# Mutating an antibody Fv against an archaeal ACT domain protein

The target was an ACT domain-containing protein from a Euryarchaeota archaeon, possibly one domain of a larger chain. The modelled site covered several strands and the loops beside them.

Target sequence: MSLLRGVVSLKQFEIFIKNRPGELARVAEALAANGINIVAIASERTRKPMIKIVTNDEQSTQSALSNGKFKFEEHELIVLELSDSPGELVKIARKLANRGLNVESIHILGRQDEYTRIGIVVDNIEKAKDALRL

Starting Fv: VH: EVQLVESGGGLIQPGGSLRLSCAASGLTLSKERMSWVRQAPGKGLEWVSVLLKSGKTYYAGSVKGRFTISRDNSKNTLYLQMNSLRAEDTAVYYCARLYYFYSMDVWGQGTTVTVSS VL: DIQMTQSPSSLSASVGDRVTITCRASQSVFYLLNWYQQKPGKAPKLLIYAAKTLQSGVPSRFSGSGSGTDFTLTISSLQPEDFATYYCQQSLGTSSFTFGPGTKVDIK

The predicted pose of the binder on its target:
Amino acid sequence: MSLLRGVVSLKQFEIFIKNRPGELARVAEALAANGINIVAIASERTRKPMIKIVTNDEQSTQSALSNGKFKFEEHELIVLELSDSPGELVKIARKLANRGLNVESIHILGRQDEYTRIGIVVDNIEKAKDALRL
Amino acid sequence: EVQLVESGGGLIQPGGSLRLSCAASGLTLSKERMSWVRQAPGKGLEWVSVLLKSGKTYYAGSVKGRFTISRDNSKNTLYLQMNSLRAEDTAVYYCARLYYFYSMDVWGQGTTVTVSS
Amino acid sequence: DIQMTQSPSSLSASVGDRVTITCRASQSVFYLLNWYQQKPGKAPKLLIYAAKTLQSGVPSRFSGSGSGTDFTLTISSLQPEDFATYYCQQSLGTSSFTFGPGTKVDIK
Repeated sequence: MSLLRGVVSLKQFEIFIKNRPGELARVAEALAANGINIVAIASERTRKPMIKIVTNDEQSTQSALSNGKFKFEEHELIVLELSDSPGELVKIARKLANRGLNVESIHILGRQDEYTRIGIVVDNIEKAKDALRL
Repeated sequence: EVQLVESGGGLIQPGGSLRLSCAASGLTLSKERMSWVRQAPGKGLEWVSVLLKSGKTYYAGSVKGRFTISRDNSKNTLYLQMNSLRAEDTAVYYCARLYYFYSMDVWGQGTTVTVSS
Repeated sequence: DIQMTQSPSSLSASVGDRVTITCRASQSVFYLLNWYQQKPGKAPKLLIYAAKTLQSGVPSRFSGSGSGTDFTLTISSLQPEDFATYYCQQSLGTSSFTFGPGTKVDIK
């Protein structure tokens, strides 16, 4: 029995910002003007200030960020549907660790009844897909 | 092999009642999320009802208050109790398993309900 | 409720053609969109789930794309067994699983 609870069907956008007030608002306004909802968000302020987001409309997000002249990168997410049983994340983490893979970010994408959906960015997507048998 | 087999369809007059059955083999219904989907002659698919693992149920507005989804774990059988039937309930009724991402990955072959006077 | 539309409602195509079917939701369904194939007199068959993921046993000529409100099913080289009606289905909530109206693919 392999783990078949994941897909690769979403992207994370890493948006490079200046380390100053108002940068989140500038990004949020550009997305809102195009009817784009942020599903998950994280920010990094240290050496390379950035905002990491997952949105509900990837094509519109790419266009909105490009038109707003933001510098950004796209990374594929592995989306996993985890049951509310203890140990589900441990199983995934061990499979990745056994292949020497690092998880670079984790997003909670939502909860649905008996499941939590997470999105992860890994340092080697093809190796991770193999490790998780996707 | 996972199989779902519907039964209990037939001809019924408006206002009547029918109970559809969906017998499962190769899976344990108490551990599954299940749905009923119907298709009127020459028409598209219409979701009818869902039964979640928790026992929680939801219904399409067109059948709410008239239809009841349930299961009997000892018989590994899903049911759809249909009351106050109307002509527009005429359809082939499918049961289906809801799998990852609420996809319907296993379907029965359907049972036909005809409501006419 | 989330309204689903499909375009075109029907099309005629020849074996070997590239076929593209679109599905639009009235509001974002994220990536929570599934595609089904149905042949006359048969139950539907799951093709694609979570917008882009091919169900086990489905030929690789089928592919899905899109997110948010606009989704596409593509058949790269139509085969005789692919003449059928195709439905999209949103699965965003646990209390509603709306299907699109279907796209019929007929022999030209």

All structures and binding effects here were computed and, however plausible, remain predictions rather than measurements.

Heavy- and light-chain residues carry the prefixes H: and L:, and target residues have none. Numbering runs sequentially along each chain. Each variant was built on and compared with the parent, the best design up to that point.

## 1. H:R33Y

H:Arg33, in CDR-H1, rested against Tyr115. With tyrosine introduced, the predicted verdict for binding was impairment, and the parent stayed. No reliable pose emerged to show why, though a rigid ring may fit here less readily than a flexible, charged side chain.

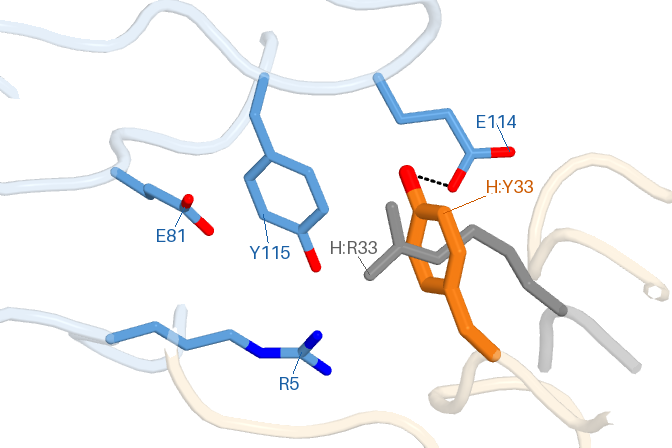
H:R33Y near Arg5, Glu81, Glu114 and Tyr115, with the old side chain gray, the new one orange and target residues blue. These views use one predicted model apiece and draw its polar contacts as dashes; the text goes by what most predictions agree on, which may be fewer bonds.

## 2. L:F30M

L:Phe30, in CDR-L1, lay against Leu10, Val39, Val54 and Asn56. Checked in silico, methionine looked like a wash and was not kept. It retained Leu10 and Asn56 but lost the valines, while L:Tyr31 reached Val7 and H:Ser54 lost its backbone hydrogen bond to Glu114. This largely hydrophobic patch apparently did not require a ring.

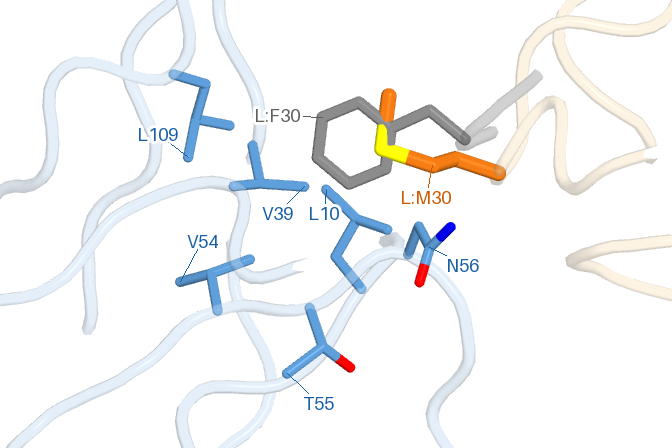
L:F30M with Leu10, Val39, Val54 and Asn56.

## 3. L:S28N

L:Ser28, in CDR-L1, touched Asn56 and hydrogen-bonded to it, including to its backbone. Following the change to asparagine, the Fv was predicted to bind less tightly, and serine stayed. The pose was uncertain, but the longer amide may have overshot a spacing that suited a short hydroxyl.

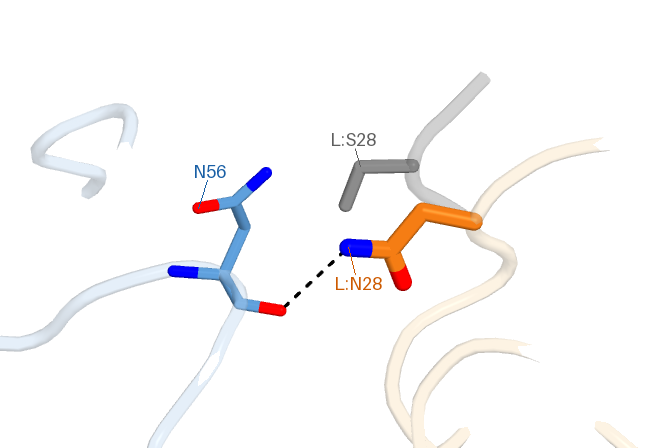
L:S28N beside Asn56.

## 4. H:Y102T

H:Tyr102, in CDR-H3, leaned on Gln112. Predicted engagement of the target by the threonine variant intensified, making it the new parent. H:Thr102 hydrogen-bonded to Gln112, as did the backbone of L:Gly93. H:Ser54 added a hydrogen bond to Glu114, and H:Phe101 reached Gly6. A small hydroxyl side chain probably suited the glutamine amide and let neighbouring loops settle closer.

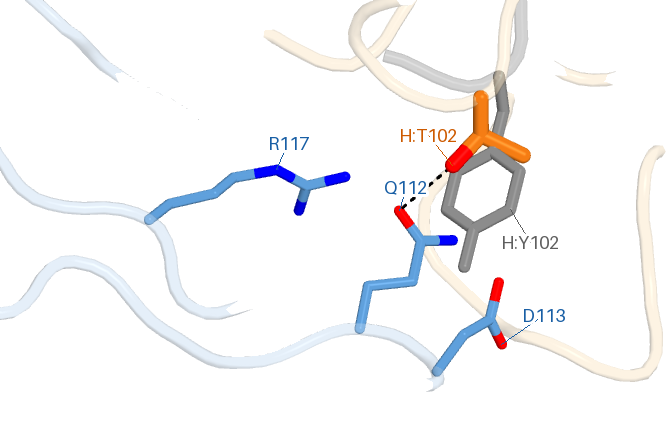
H:Y102T with Gln112, Asp113 and Arg117.

## 5. L:F97L

L:Phe97, in CDR-L3, only grazed Gln112. With leucine in its place, the computed verdict was essentially no change, and the parent stood. Leucine made no lasting target contact. The loss of the L:Gly93 bond to Gln112 may have been offset by L:Thr94 bonding to Asp113 and H:Tyr100 touching Glu81.

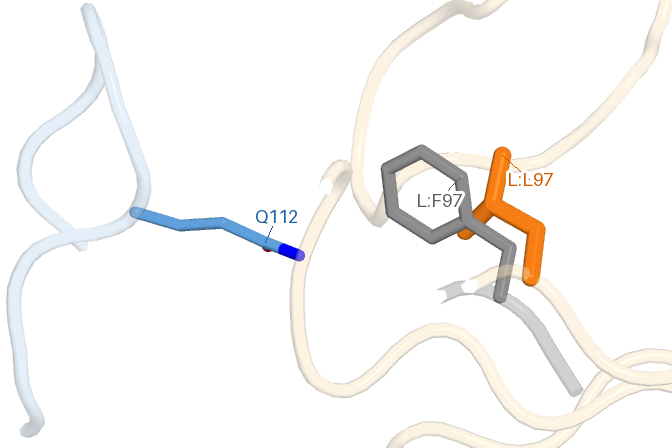
L:F97L near Gln112.

## 6. H:Y99L + L:T53F

H:Tyr99, in CDR-H3, brushed Arg5, while L:Thr53, in CDR-L2, sat against Val7. In the model, the leucine and phenylalanine pair looked like a downgrade and was dropped. No dependable pose was obtained. Losing a ring near Arg5 or crowding the Val7 strand could each have been responsible.

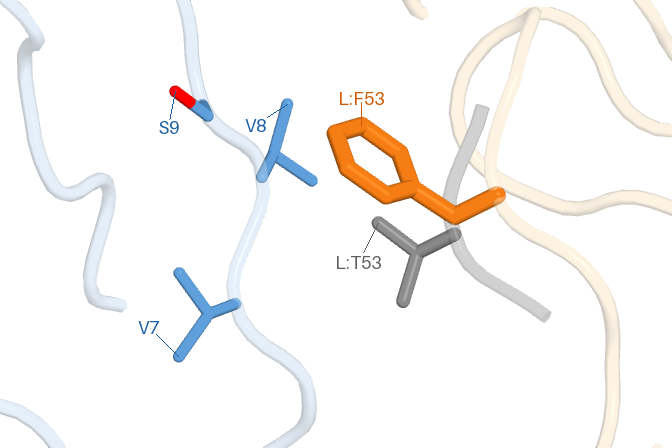
L:T53F beside Val7, Val8 and Ser9.

## 7. L:T94S

L:Thr94, in CDR-L3, contacted Asp113 in this parent. Following its replacement by serine, the Fv was expected to bind about as tightly, so threonine remained. Serine hydrogen-bonded to Asp113, L:Ser28 regained its bond to the Asn56 backbone, and L:Phe30 touched Thr55. Either residue offers the carboxylate a hydroxyl, so the methyl group seemed dispensable.

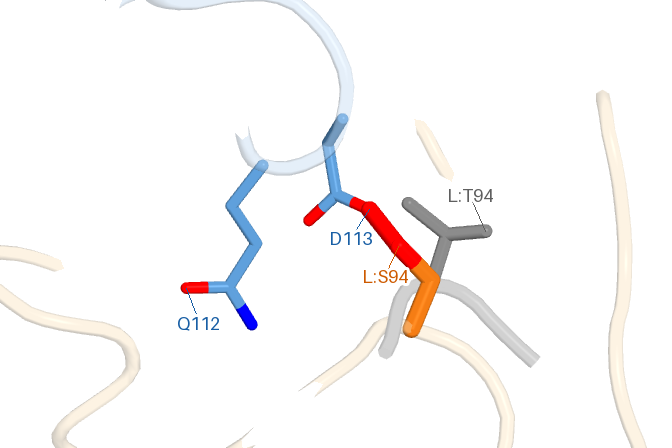
L:T94S with Gln112 and Asp113.

## 8. H:L52G + L:Y49K

H:Leu52, in CDR-H2, packed against Asp113, and the framework residue L:Tyr49 skimmed Gly6 and Val7. Modelled engagement by the glycine and lysine variant persisted about unchanged, and neither mutation was adopted. Glycine lay at the fringe of Glu114 and lysine at that of Leu4, while H:Tyr100 gained a hydrogen bond to Arg5. Both original side chains may have contributed little, or opposing effects may have cancelled.

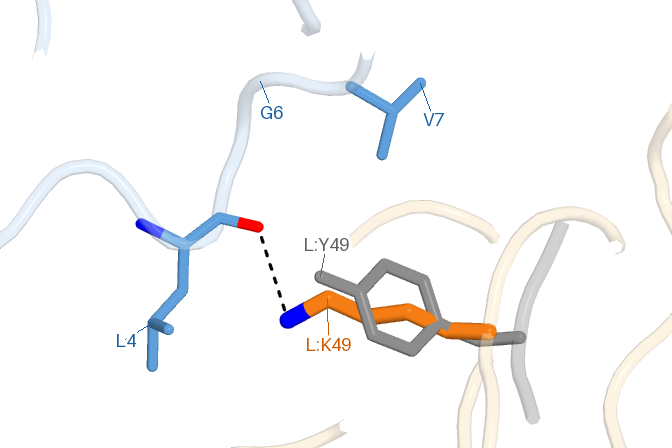
L:Y49K near Leu4, Gly6 and Val7.

## 9. L:F97Q

L:Phe97, with its faint contact to Gln112, was next changed to glutamine. The predicted verdict was no real change, and the parent was retained. Like leucine, glutamine found no stable target partner, and the L:Gly93 bond to Gln112 disappeared. Tolerance of both nonpolar and polar replacements suggested a peripheral position.

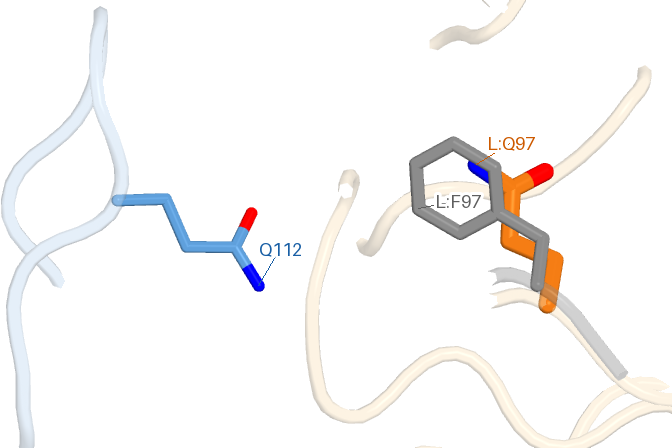
L:F97Q near Gln112.

## 10. H:Y100A

H:Tyr100, in CDR-H3, lay against Leu4 and Arg5. Checked computationally, alanine looked like a large upgrade, and this variant became the parent. Alanine still touched Arg5, while H:Thr102 now packed against Gln112 and hydrogen-bonded to Arg117. Removing the ring probably let the loop seat better, which outweighed the lost Leu4 contact.

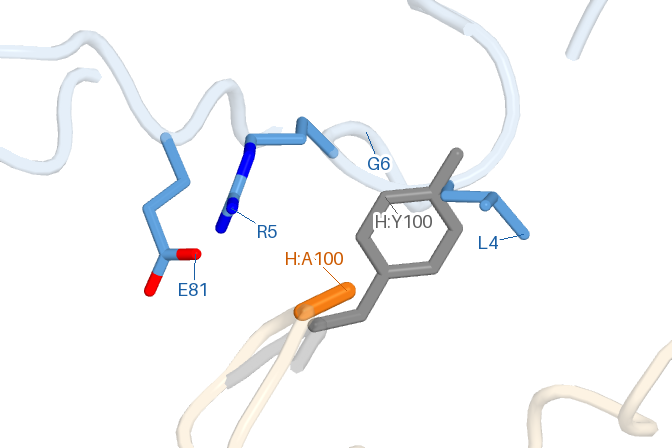
H:Y100A with Leu4, Arg5, Gly6 and Glu81.

## 11. H:Y99E

H:Tyr99 now rested on Arg5. Following the switch to glutamate, the Fv was predicted to bind less tightly, so tyrosine stayed. Glutamate formed a salt bridge with Arg5, but H:Thr102 lost its packing against Gln112. The ion pair may not have repaid the cost of desolvating the charges and giving up an aromatic surface.

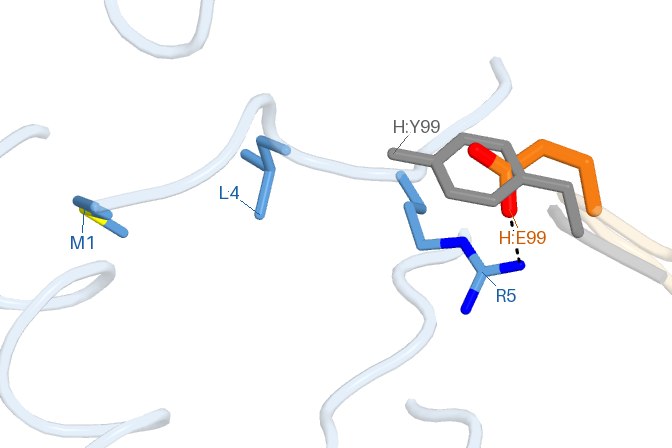
H:Y99E with Met1, Leu4 and Arg5.

## 12. H:Y99D + H:T102I

In the parent, H:Tyr99 contacted Arg5, and H:Thr102 touched Gln112 and hydrogen-bonded to it and to Arg117. Predicted engagement by the aspartate and isoleucine variant waned sharply, and it was discarded. Aspartate formed a salt bridge with Arg5, while isoleucine touched Gln112 but could not make threonine's hydrogen bonds. H:Arg33 also lost its packing on Asp113, and H:Lys53 its packing on Tyr115. Losing the ring and losing the hydroxyl may both have mattered, but their shares could not be separated.

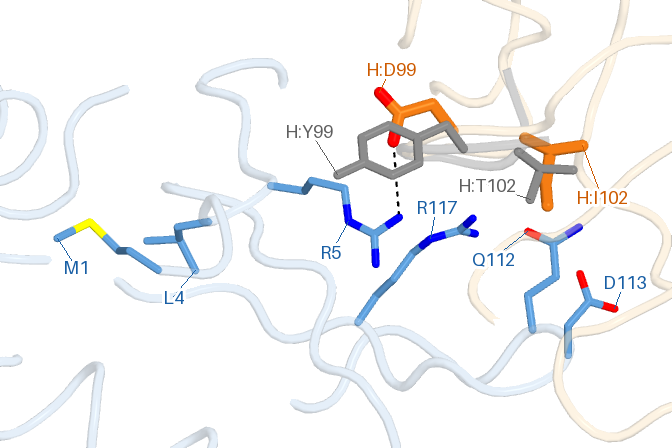
H:Y99D + H:T102I with Arg5, Gln112, Asp113 and Arg117.

## 13. H:Y99E + H:A100W

H:Tyr99 and H:Ala100 both touched Arg5. With glutamate and tryptophan introduced, the computed verdict was impairment, and the parent stood. Tryptophan lay against Arg5 and Glu81, while glutamate hardly reached Arg5. The light chain gained hydrogen bonds to Arg117 and the Val7 backbone, but H:Phe101 left Val7 and H:Thr102 stopped packing on Gln112. Bulk may have displaced CDR-H3, although H:Y99E was already unfavourable alone, so tryptophan's own effect was unclear.

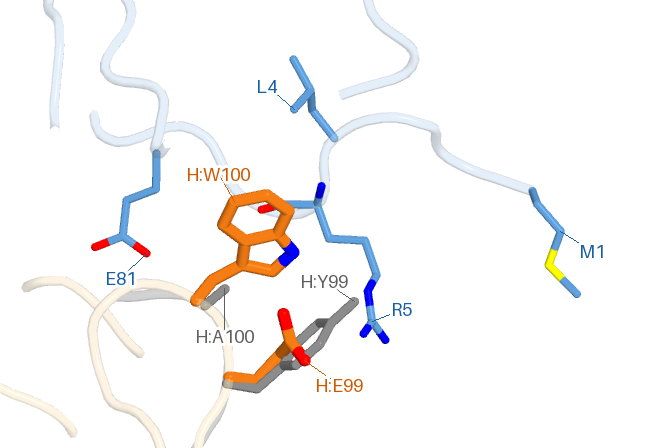
H:Y99E + H:A100W with Leu4, Arg5 and Glu81.

## 14. L:Y31K

L:Tyr31, in CDR-L1, packed against Leu10. In silico, lysine looked like a severe downgrade and was not kept. The model gave no trustworthy pose. A positive charge would plausibly be ill suited to a spot beside Leu10 and Val79, with Arg117 nearby.

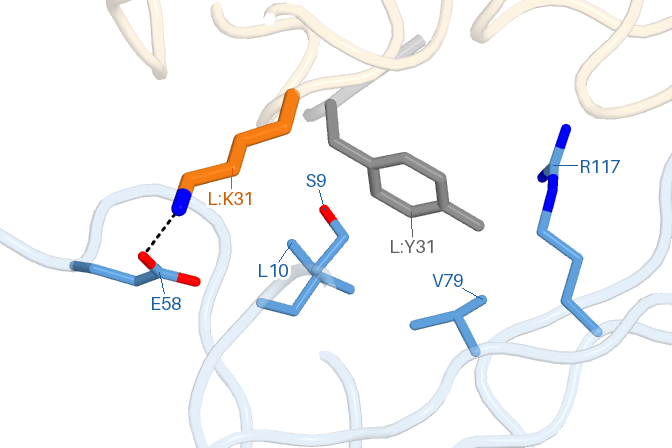
L:Y31K with Ser9, Leu10, Glu58, Val79 and Arg117.

## 15. H:F101H

H:Phe101, in CDR-H3, contacted Arg5, Gly6, Val7, Val79, Glu81 and Arg117, and its backbone hydrogen-bonded to Glu81. Following the change to histidine, the Fv was expected to bind about as tightly, and phenylalanine stayed. Histidine kept Val7, Val79 and Glu81, including the backbone bond, and hydrogen-bonded to the Arg5 backbone. L:Tyr31 gained contacts with Val79 and Arg117, while H:Thr102 and H:Lys53 lost some of theirs. Either flat ring appeared able to fill this mixed polar and nonpolar site.

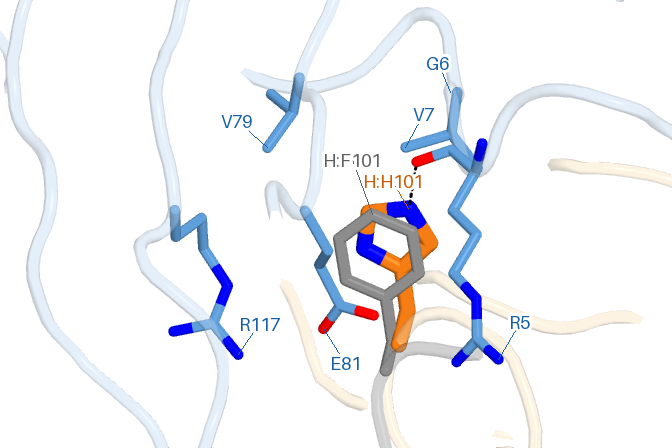
H:F101H with Arg5, Gly6, Val7, Val79, Glu81 and Arg117.

## 16. L:F30W + L:Y31F

L:Phe30 touched Leu10, Val39 and Asn56, and L:Tyr31 touched Leu10. Predicted engagement by the tryptophan and phenylalanine variant intensified, and both mutations were kept. The new rings had the same partners as the old. H:Leu52 gained Glu114, while H:Thr102 lost its Gln112 packing and Arg117 bond. These contacts did not readily explain the gain. Better burial of the Leu10 patch was possible, but neither mutation was tested alone.

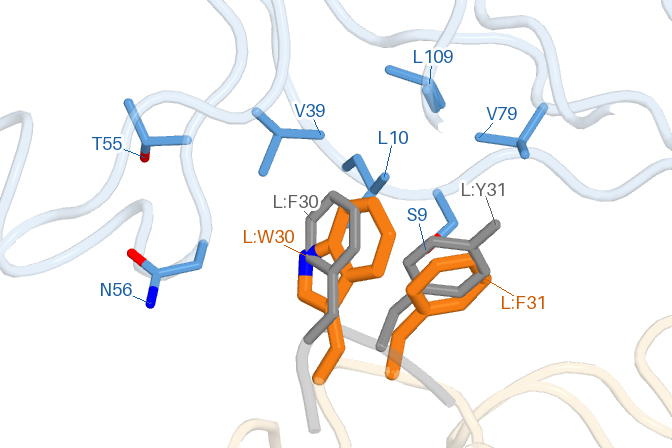
L:F30W + L:Y31F with Leu10, Val39, Asn56 and Val79.

## The resulting design

Variant 16 was the best overall, carrying H:Y100A + H:Y102T + L:F30W + L:Y31F. It was predicted to bind far better than the starting Fv, with moderate confidence in the modelled interface.

Final Fv: VH: EVQLVESGGGLIQPGGSLRLSCAASGLTLSKERMSWVRQAPGKGLEWVSVLLKSGKTYYAGSVKGRFTISRDNSKNTLYLQMNSLRAEDTAVYYCARLYAFTSMDVWGQGTTVTVSS VL: DIQMTQSPSSLSASVGDRVTITCRASQSVWFLLNWYQQKPGKAPKLLIYAAKTLQSGVPSRFSGSGSGTDFTLTISSLQPEDFATYYCQQSLGTSSFTFGPGTKVDIK

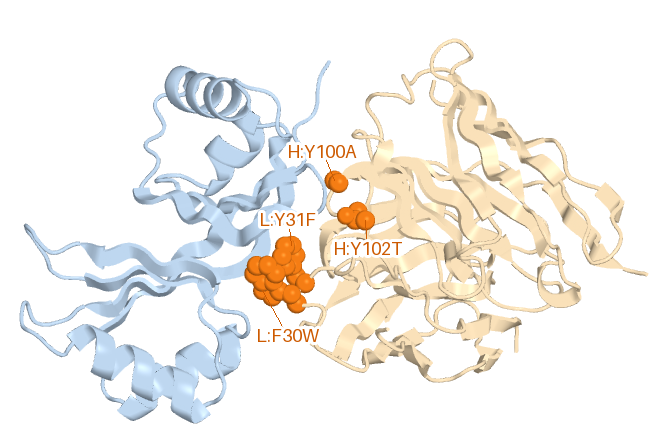
The final complex, with the target pale blue, the binder pale orange and side chains that differ from the start as orange spheres.

## What the target wanted

In CDR-H3, the predictions favoured tyrosine at H:99 against Arg5, a small residue at H:100, a flat ring at H:101 over Val7, Val79 and Glu81, and a small hydroxyl at H:102 facing Gln112. In CDR-L1, they favoured hydrophobic side chains over the Leu10 patch, best of all tryptophan at L:30 paired with phenylalanine at L:31.

The Gln112–Tyr115 stretch took mostly polar partners: H:Arg33 in a salt bridge with Asp113, hydrogen bonds from H:Lys53, H:Ser54 and the CDR-L3 backbone, and serine or threonine at L:94. L:97 was permissive.

The predictions argued against lysine at L:31, asparagine at L:28, tyrosine at H:33 or H:100, and an acid at H:99, even one that paired with Arg5.